The target is a bacterial enzyme of the catechol 2,3-dioxygenase-like lactoylglutathione lyase family: MPIHFHHVLLAAHDKAEAATFLAWLFGLNAPTFWGPFATVYLEDGTHIQFAKPETESIQMQHVAFLVDNRTFDEIYGRMLTSQLDHWADPQMTLPGQVNTHHGGRGVYFKDPTGHGLEIITRLPSS

The starting design is a 63-residue minibinder: SIRMKMTRENFEVFERGVEKLGARIVTARFNDKGEVIFTYEVSDELKETIKALIRYFYRKLNQ

Modelled complex:
């Protein structure tokens, strides 16, 4: 069944800030700008686009990223270095903590717009 | 120049990320108040991108 996830669009108050924050935090290449979009490419060719909507109100989304242990350590280190608020839980009640669900690690944080982001390390085949 | 509350260790991490995004830190010094004062250089193509990142960190770290 050859269906693959390719990209998602997230609304942003400031698309350059949102895209650059993510690229910096994840250690990715600088965003590209084309038309209304600021785009951050992941290493597998999938990407996240940011665009400013016509409305002032943005409905917050949740996006999770599966990363290996080395990448988790690198991102979490940058989170601590930048004093990025983060939580072990999606309700954001356990500040400054990482969870160990399903034998891996996970952590929640917010992007500059307020979208809920998450990195997790549980590999599909482990 | 830009002033941020940041340790030397944290600035090294910040700098590596800024350089990966295409900017270069030109000067940096640390004062007795736990702040780094730095300048950077970036191509015209990436200027908006790096300014957005610096703006984010400035807001977040300067209280």
């Amino acid at each position: 069944m050859p269906i693959h996830f390719h990209h998602v669009l997230l609304a942003a108050h400031d698309k350059a800030e949102a895209a650059t924050f993510l690229a910096w935090l994840f250690g990715l290449n600088a965003p590209t700008f084309w038309g209304p979009f600021a785009t951050v490419y992941l290493e597998d060719g999938t990407h996240i686009q940011f665009a400013k909507p016509e409305t002032e109100s943005i409905q917050m989304q949740h996006v999770a990223f599966l990363v290996d242990n080395r990448t988790f350590d690198e991102i979490y280190g940058r989170m601590l270095t930048s004093q990025l608020d983060h939580w072990a839980d999606p309700q954001m009640t356990l500040p400054g903590q990482v969870n160990t669900h399903h034998g891996g690690r996970g952590v929640y944080f917010k992007d500059p717009t307020g979208h809920g982001l998450e990195i997790i390390t549980r590999l599909p085949s482990s | 120049s830009i002033r941020m509350k940041m340790t030397r260790e944290n600035f090294e991490v910040f700098e590596r990320g800024v350089e990966k995004l295409g900017a270069r830190i030109v000067t940096a010094r640390f004062n007795d108040k736990g702040e780094v004062i730095f300048t950077y250089e970036v191509s015209d193509e990436l200027k908006e991108t790096i300014k957005a990142l610096i703006r984010y960190f400035y807001r977040k770290l300067n209280q």

The target's site includes a helix carrying E17, T20 and W24, the stretch from G27 to F33, and a patch around T81 to Q83. The binder meets it with two helices. All structures here are computed, and every verdict on binding comes from prediction rather than measurement.

We begin with L21R in the binder's first helix, where leucine rests against target A23, W24 and A30. Set against the starting design, the variant is predicted to be a much weaker binder. The model cannot place it reliably, probably because a long, charged side chain suits this nonpolar patch poorly.

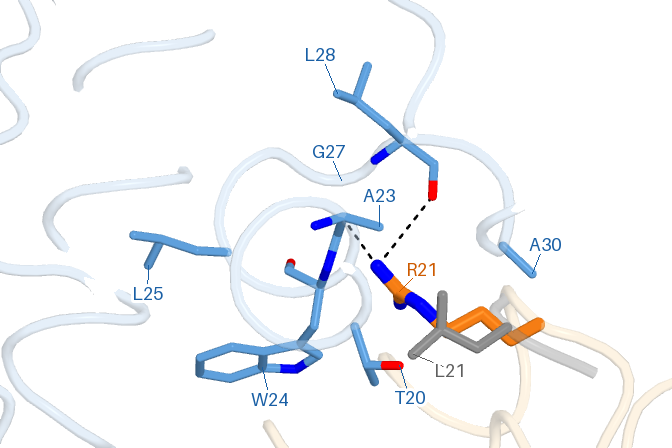
L21R near target A23, W24 and A30, with the old side chain gray, the new one orange and target residues blue. These views use one predicted model apiece and draw its polar contacts as dashes; the text goes by what most predictions agree on, which may be fewer bonds.

Next comes E48D in the second helix, where glutamate makes no lasting target contact. The variant shows reduced predicted binding. Aspartate makes none either, so contacts do not explain the loss, though its lower helix propensity might.

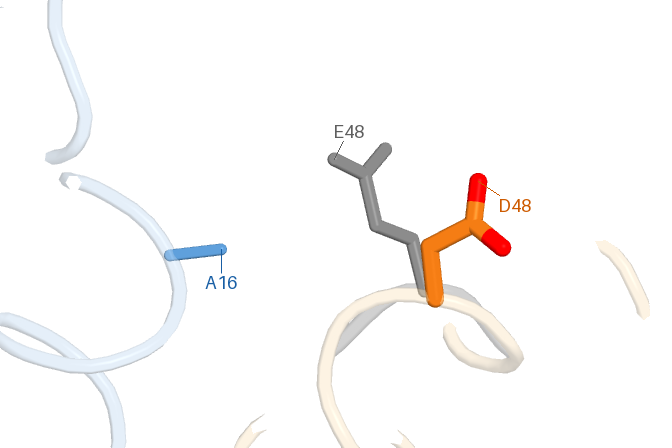
E48D beside target A16.

A23G changes a binder loop residue with no stable target contact. With it in place, the binder is predicted to outperform the starting design, and it becomes the working design. Glycine makes no contact either, but binder E48 now reaches target F33 and binder A52 meets target T20, while some first-helix contacts fade. A more permissive loop may let the helices settle differently.

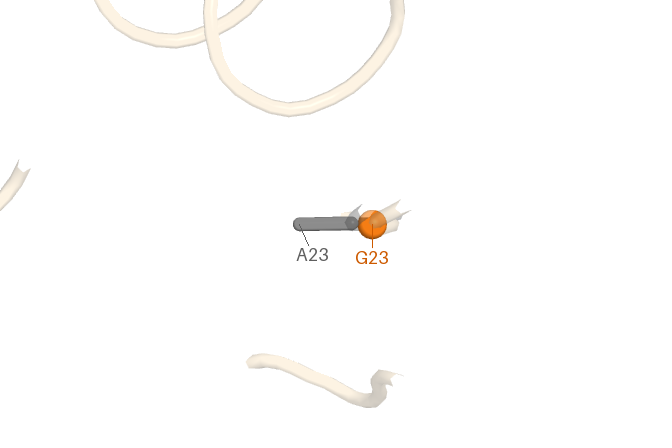
A23G, with no target residue close enough to draw.

R55N replaces a second-helix arginine that forms a salt bridge with target D14. The modelled grip on the target loosens sharply. Short, neutral asparagine loses the bridge, and hydrogen bonds from binder N10 and K60 to the target backbone also disappear. The charge pair probably helps anchor the whole pose.

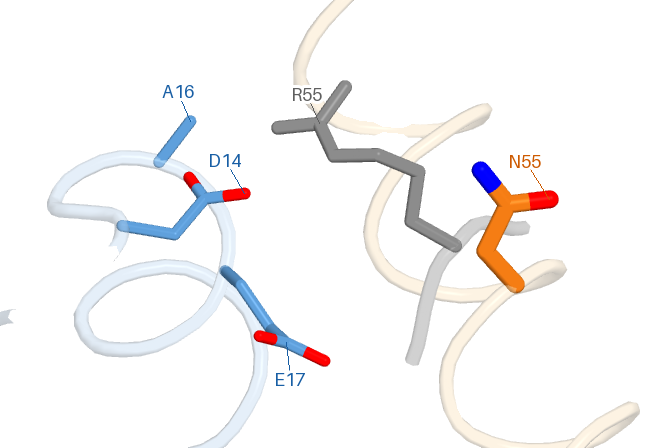
R55N near target D14, A16 and E17.

This step pairs E48F with K60S, both in the second helix. E48 lies against target A16 and F33, while K60 hydrogen-bonds to the backbone of target S82 and Q83. When you put both into the binder, predicted affinity falls steeply. F48 finds no lasting partner and S60 only grazes its neighbours. Either loss could be responsible.

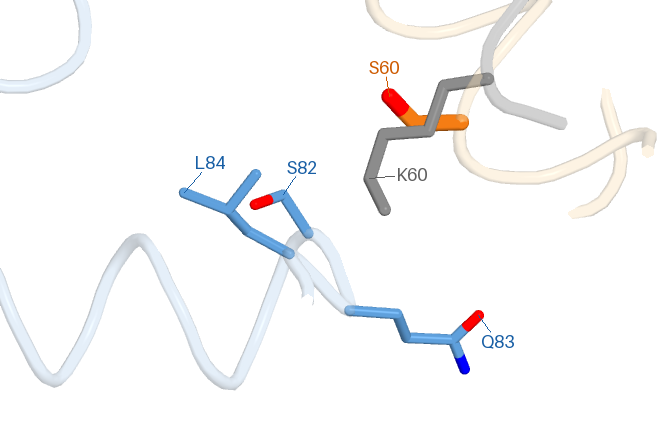
K60S beside target S82, Q83 and L84.

L21I and F57V arrive together, replacing a leucine against target A30 and a second-helix phenylalanine against target W24. Per the model, the pair probably impairs recognition severely. No dependable pose emerges. Both new residues branch at the beta carbon, which helices tolerate less well, but this step cannot separate their effects.

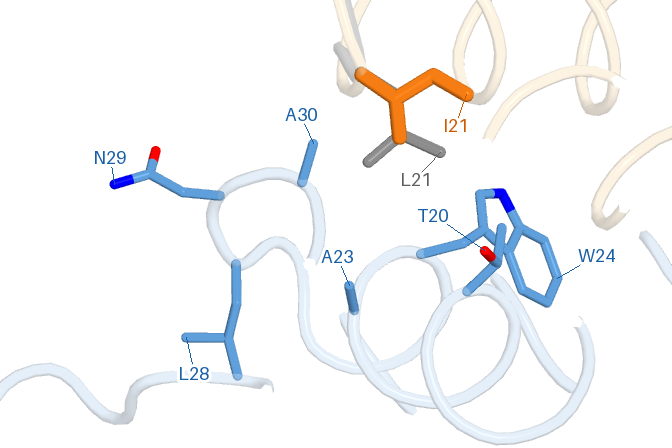
L21I near target W24, L28 and A30.

G17V adds a side chain in the first helix, where glycine only brushes target W24. Compared with the working design, this is a far weaker binder in the prediction. Its placement is uncertain, but a plausible reading is that glycine leaves room for the tryptophan and valine crowds it.

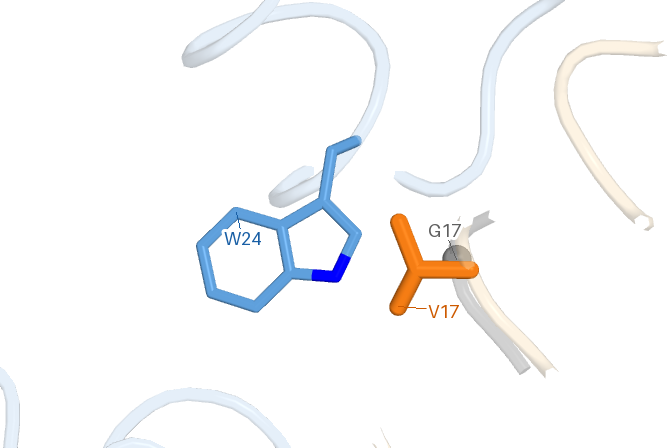
G17V next to target W24.

E48H alters the glutamate lying against target A16 and F33. The variant shows reduced computed binding. Histidine keeps A16 but loses F33. Glutamate's flexible, helix-friendly chain may fit here better than a ring or a shorter acid.

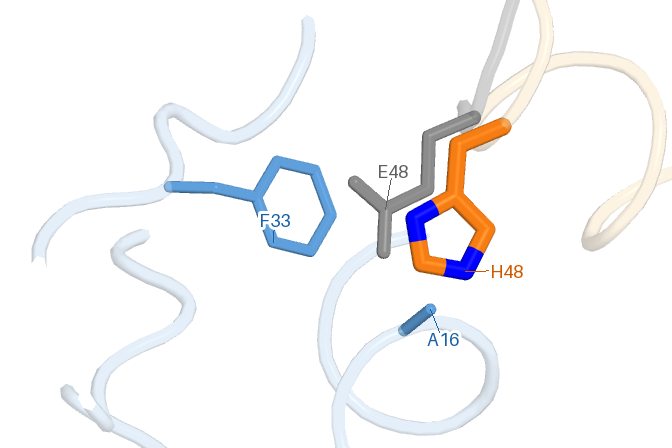
E48H with target A16 and F33.

G17I and K60Q change the glycine near target W24 and the lysine bonded to the backbone of target S82 and Q83. The resulting binder is expected to underperform the working design by a wide margin. There is no trustworthy pose. Given G17V, crowding at position 17 could suffice, although K60Q may contribute.

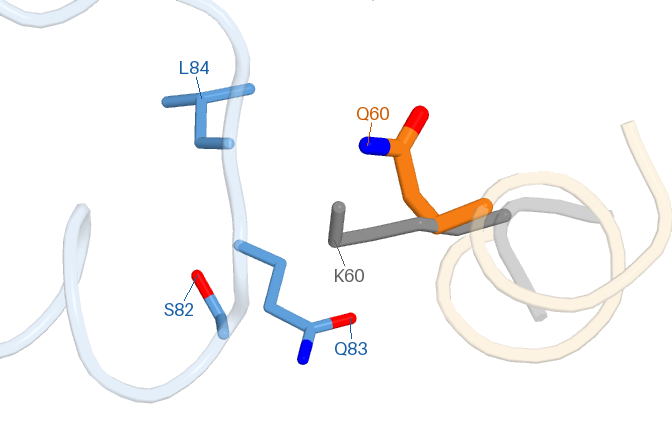
K60Q near target S82, Q83 and L84, with the variant laid onto the earlier design's pose.

K20A removes a first-helix lysine touching target G27, and K60F replaces the lysine bonded to target S82 and Q83. The predicted grip neither tightens nor loosens appreciably, and the working design stays. A20 loses contact, while F60 trades hydrogen bonds for packing against target S82 and L84. Neither lysine seems indispensable, though the effects could offset each other.

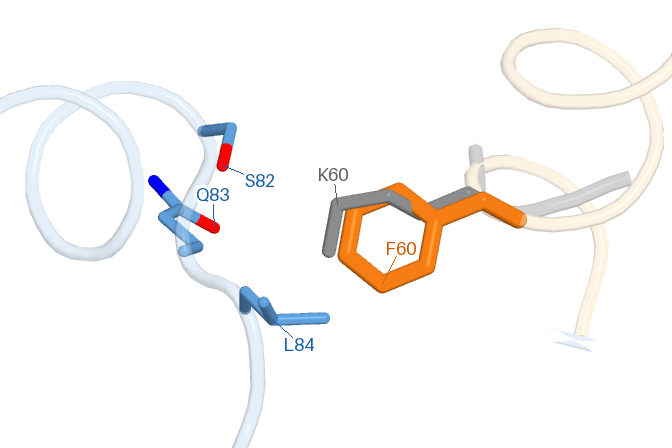
K60F beside target S82, Q83 and L84.

F57H swaps the ring that sits against target W24. When you make this substitution, predicted affinity falls. Histidine still touches the tryptophan, so the likely cost is a smaller, more polar ring in a hydrophobic spot.

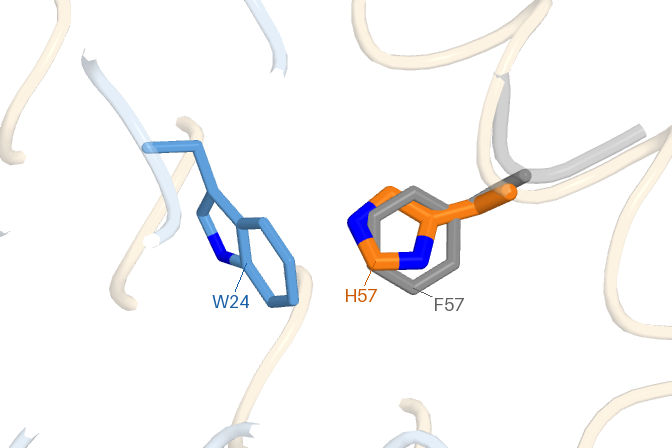
F57H against target W24.

V13A trims a first-helix valine that contacts target T81. According to the model, it probably does serious harm to recognition. Alanine only skims target W24 and T81, suggesting that it leaves this space underfilled.

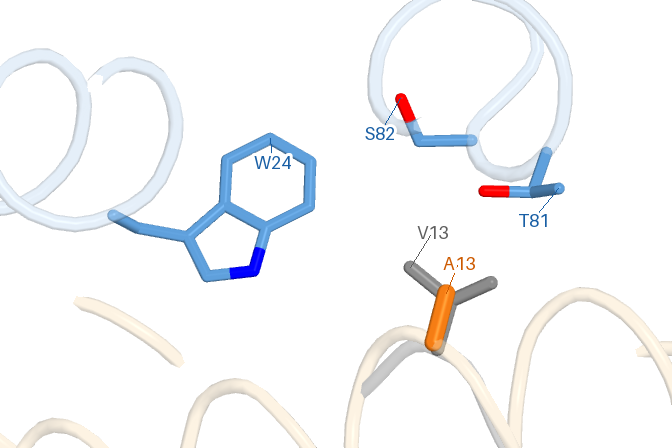
V13A near target W24, T81 and S82.

V13L changes that same valine beside target T81, together with L46Y, where a second-helix leucine hardly reaches target A30. The variant is predicted to bind more strongly than the working design, and both substitutions carry forward. L13 spans target W24, R78, T81 and S82, Y46 settles against target A30, and binder L21 and Y56 gain contact with target W24. Fuller packing probably helps, but neither substitution can be credited alone.

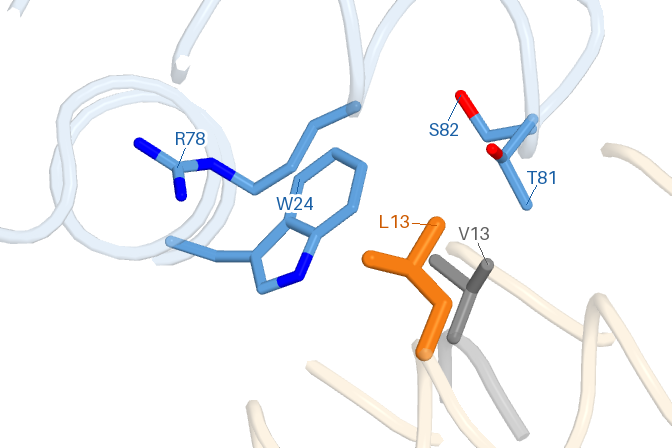
V13L among target W24, R78, T81 and S82.

L21I now comes by itself, with leucine touching target W24 and A30. The variant shows greatly reduced predicted binding. The model finds no reliable placement. Isoleucine is as large and as nonpolar as leucine, so shape or helix preference probably matters here, beyond the charge that arginine brought.

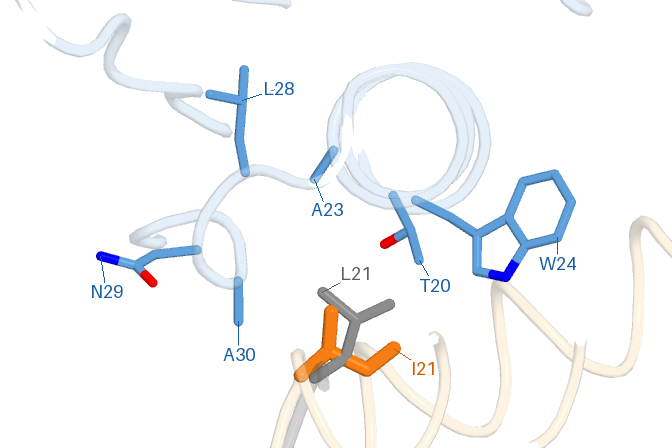
L21I near target A23, W24 and A30.

N10Q lengthens a first-helix residue that now only grazes target T81 and S82. With Q10, the binder is expected to outperform the working design, and the substitution is kept. Glutamine lies against target T81 and hydrogen-bonds to its backbone, although binder L13 loses touch with target S82. The extra methylene likely brings the amide within comfortable reach.

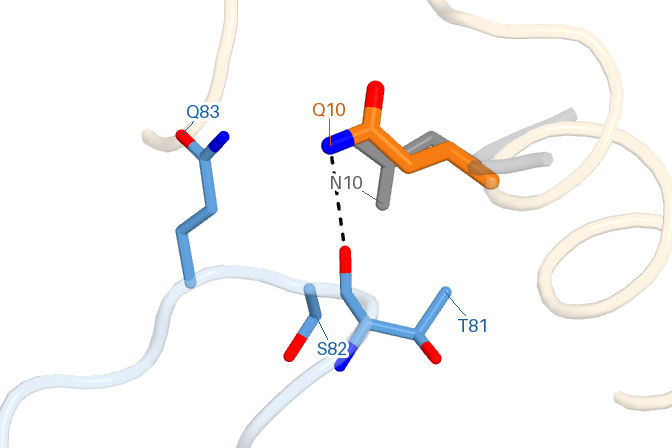
N10Q beside target T81, S82 and Q83.

L13W enlarges the leucine nestled among target W24, R78 and T81. The computed grip loosens greatly. W13 still touches R78 and hydrogen-bonds to T81, but both it and binder Y56 lose target W24. The bulky ring probably disturbs packing that matters more than the new bond.

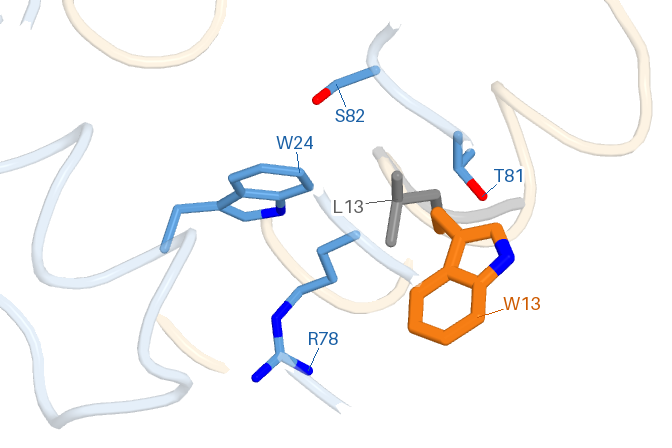
L13W among target W24, R78, T81 and S82.

The best design carries N10Q, V13L, A23G and L46Y, and is predicted to bind far better than the start, with a confidently modelled interface: SIRMKMTREQFELFERGVEKLGGRIVTARFNDKGEVIFTYEVSDEYKETIKALIRYFYRKLNQ

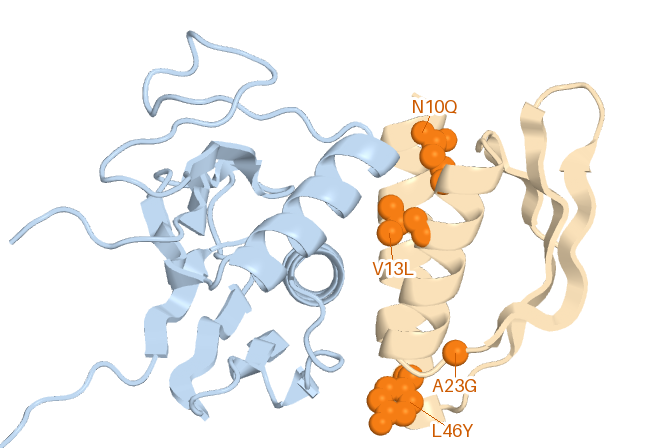
The final complex, with the target pale blue, the binder pale orange and side chains that differ from the start as orange spheres.

For this target, the predictions favor a close hydrophobic fit around its W24, supplied by binder L13, L21, L53, Y56 and F57. Position 13 appears to need a medium-sized aliphatic side chain, 21 leucine specifically, and 57 a nonpolar ring, while glycine at 17 seems to leave necessary room.

Around that core, they favor binder R55 paired with target D14, Q10 reaching the backbone of target T81, E48 against target A16 and F33, and glycine in the binder's loop at 23. Binder R59 forms a salt bridge with target E17 but was never varied, and Y46, against target A30, was tested only alongside L13. Binder positions 20 and 60 look more negotiable.

The predictions argue against arginine or isoleucine at binder position 21, branched bulk at 17, alanine or tryptophan at 13, histidine at 57, aspartate or a ring at 48, and giving up the salt bridge at 55.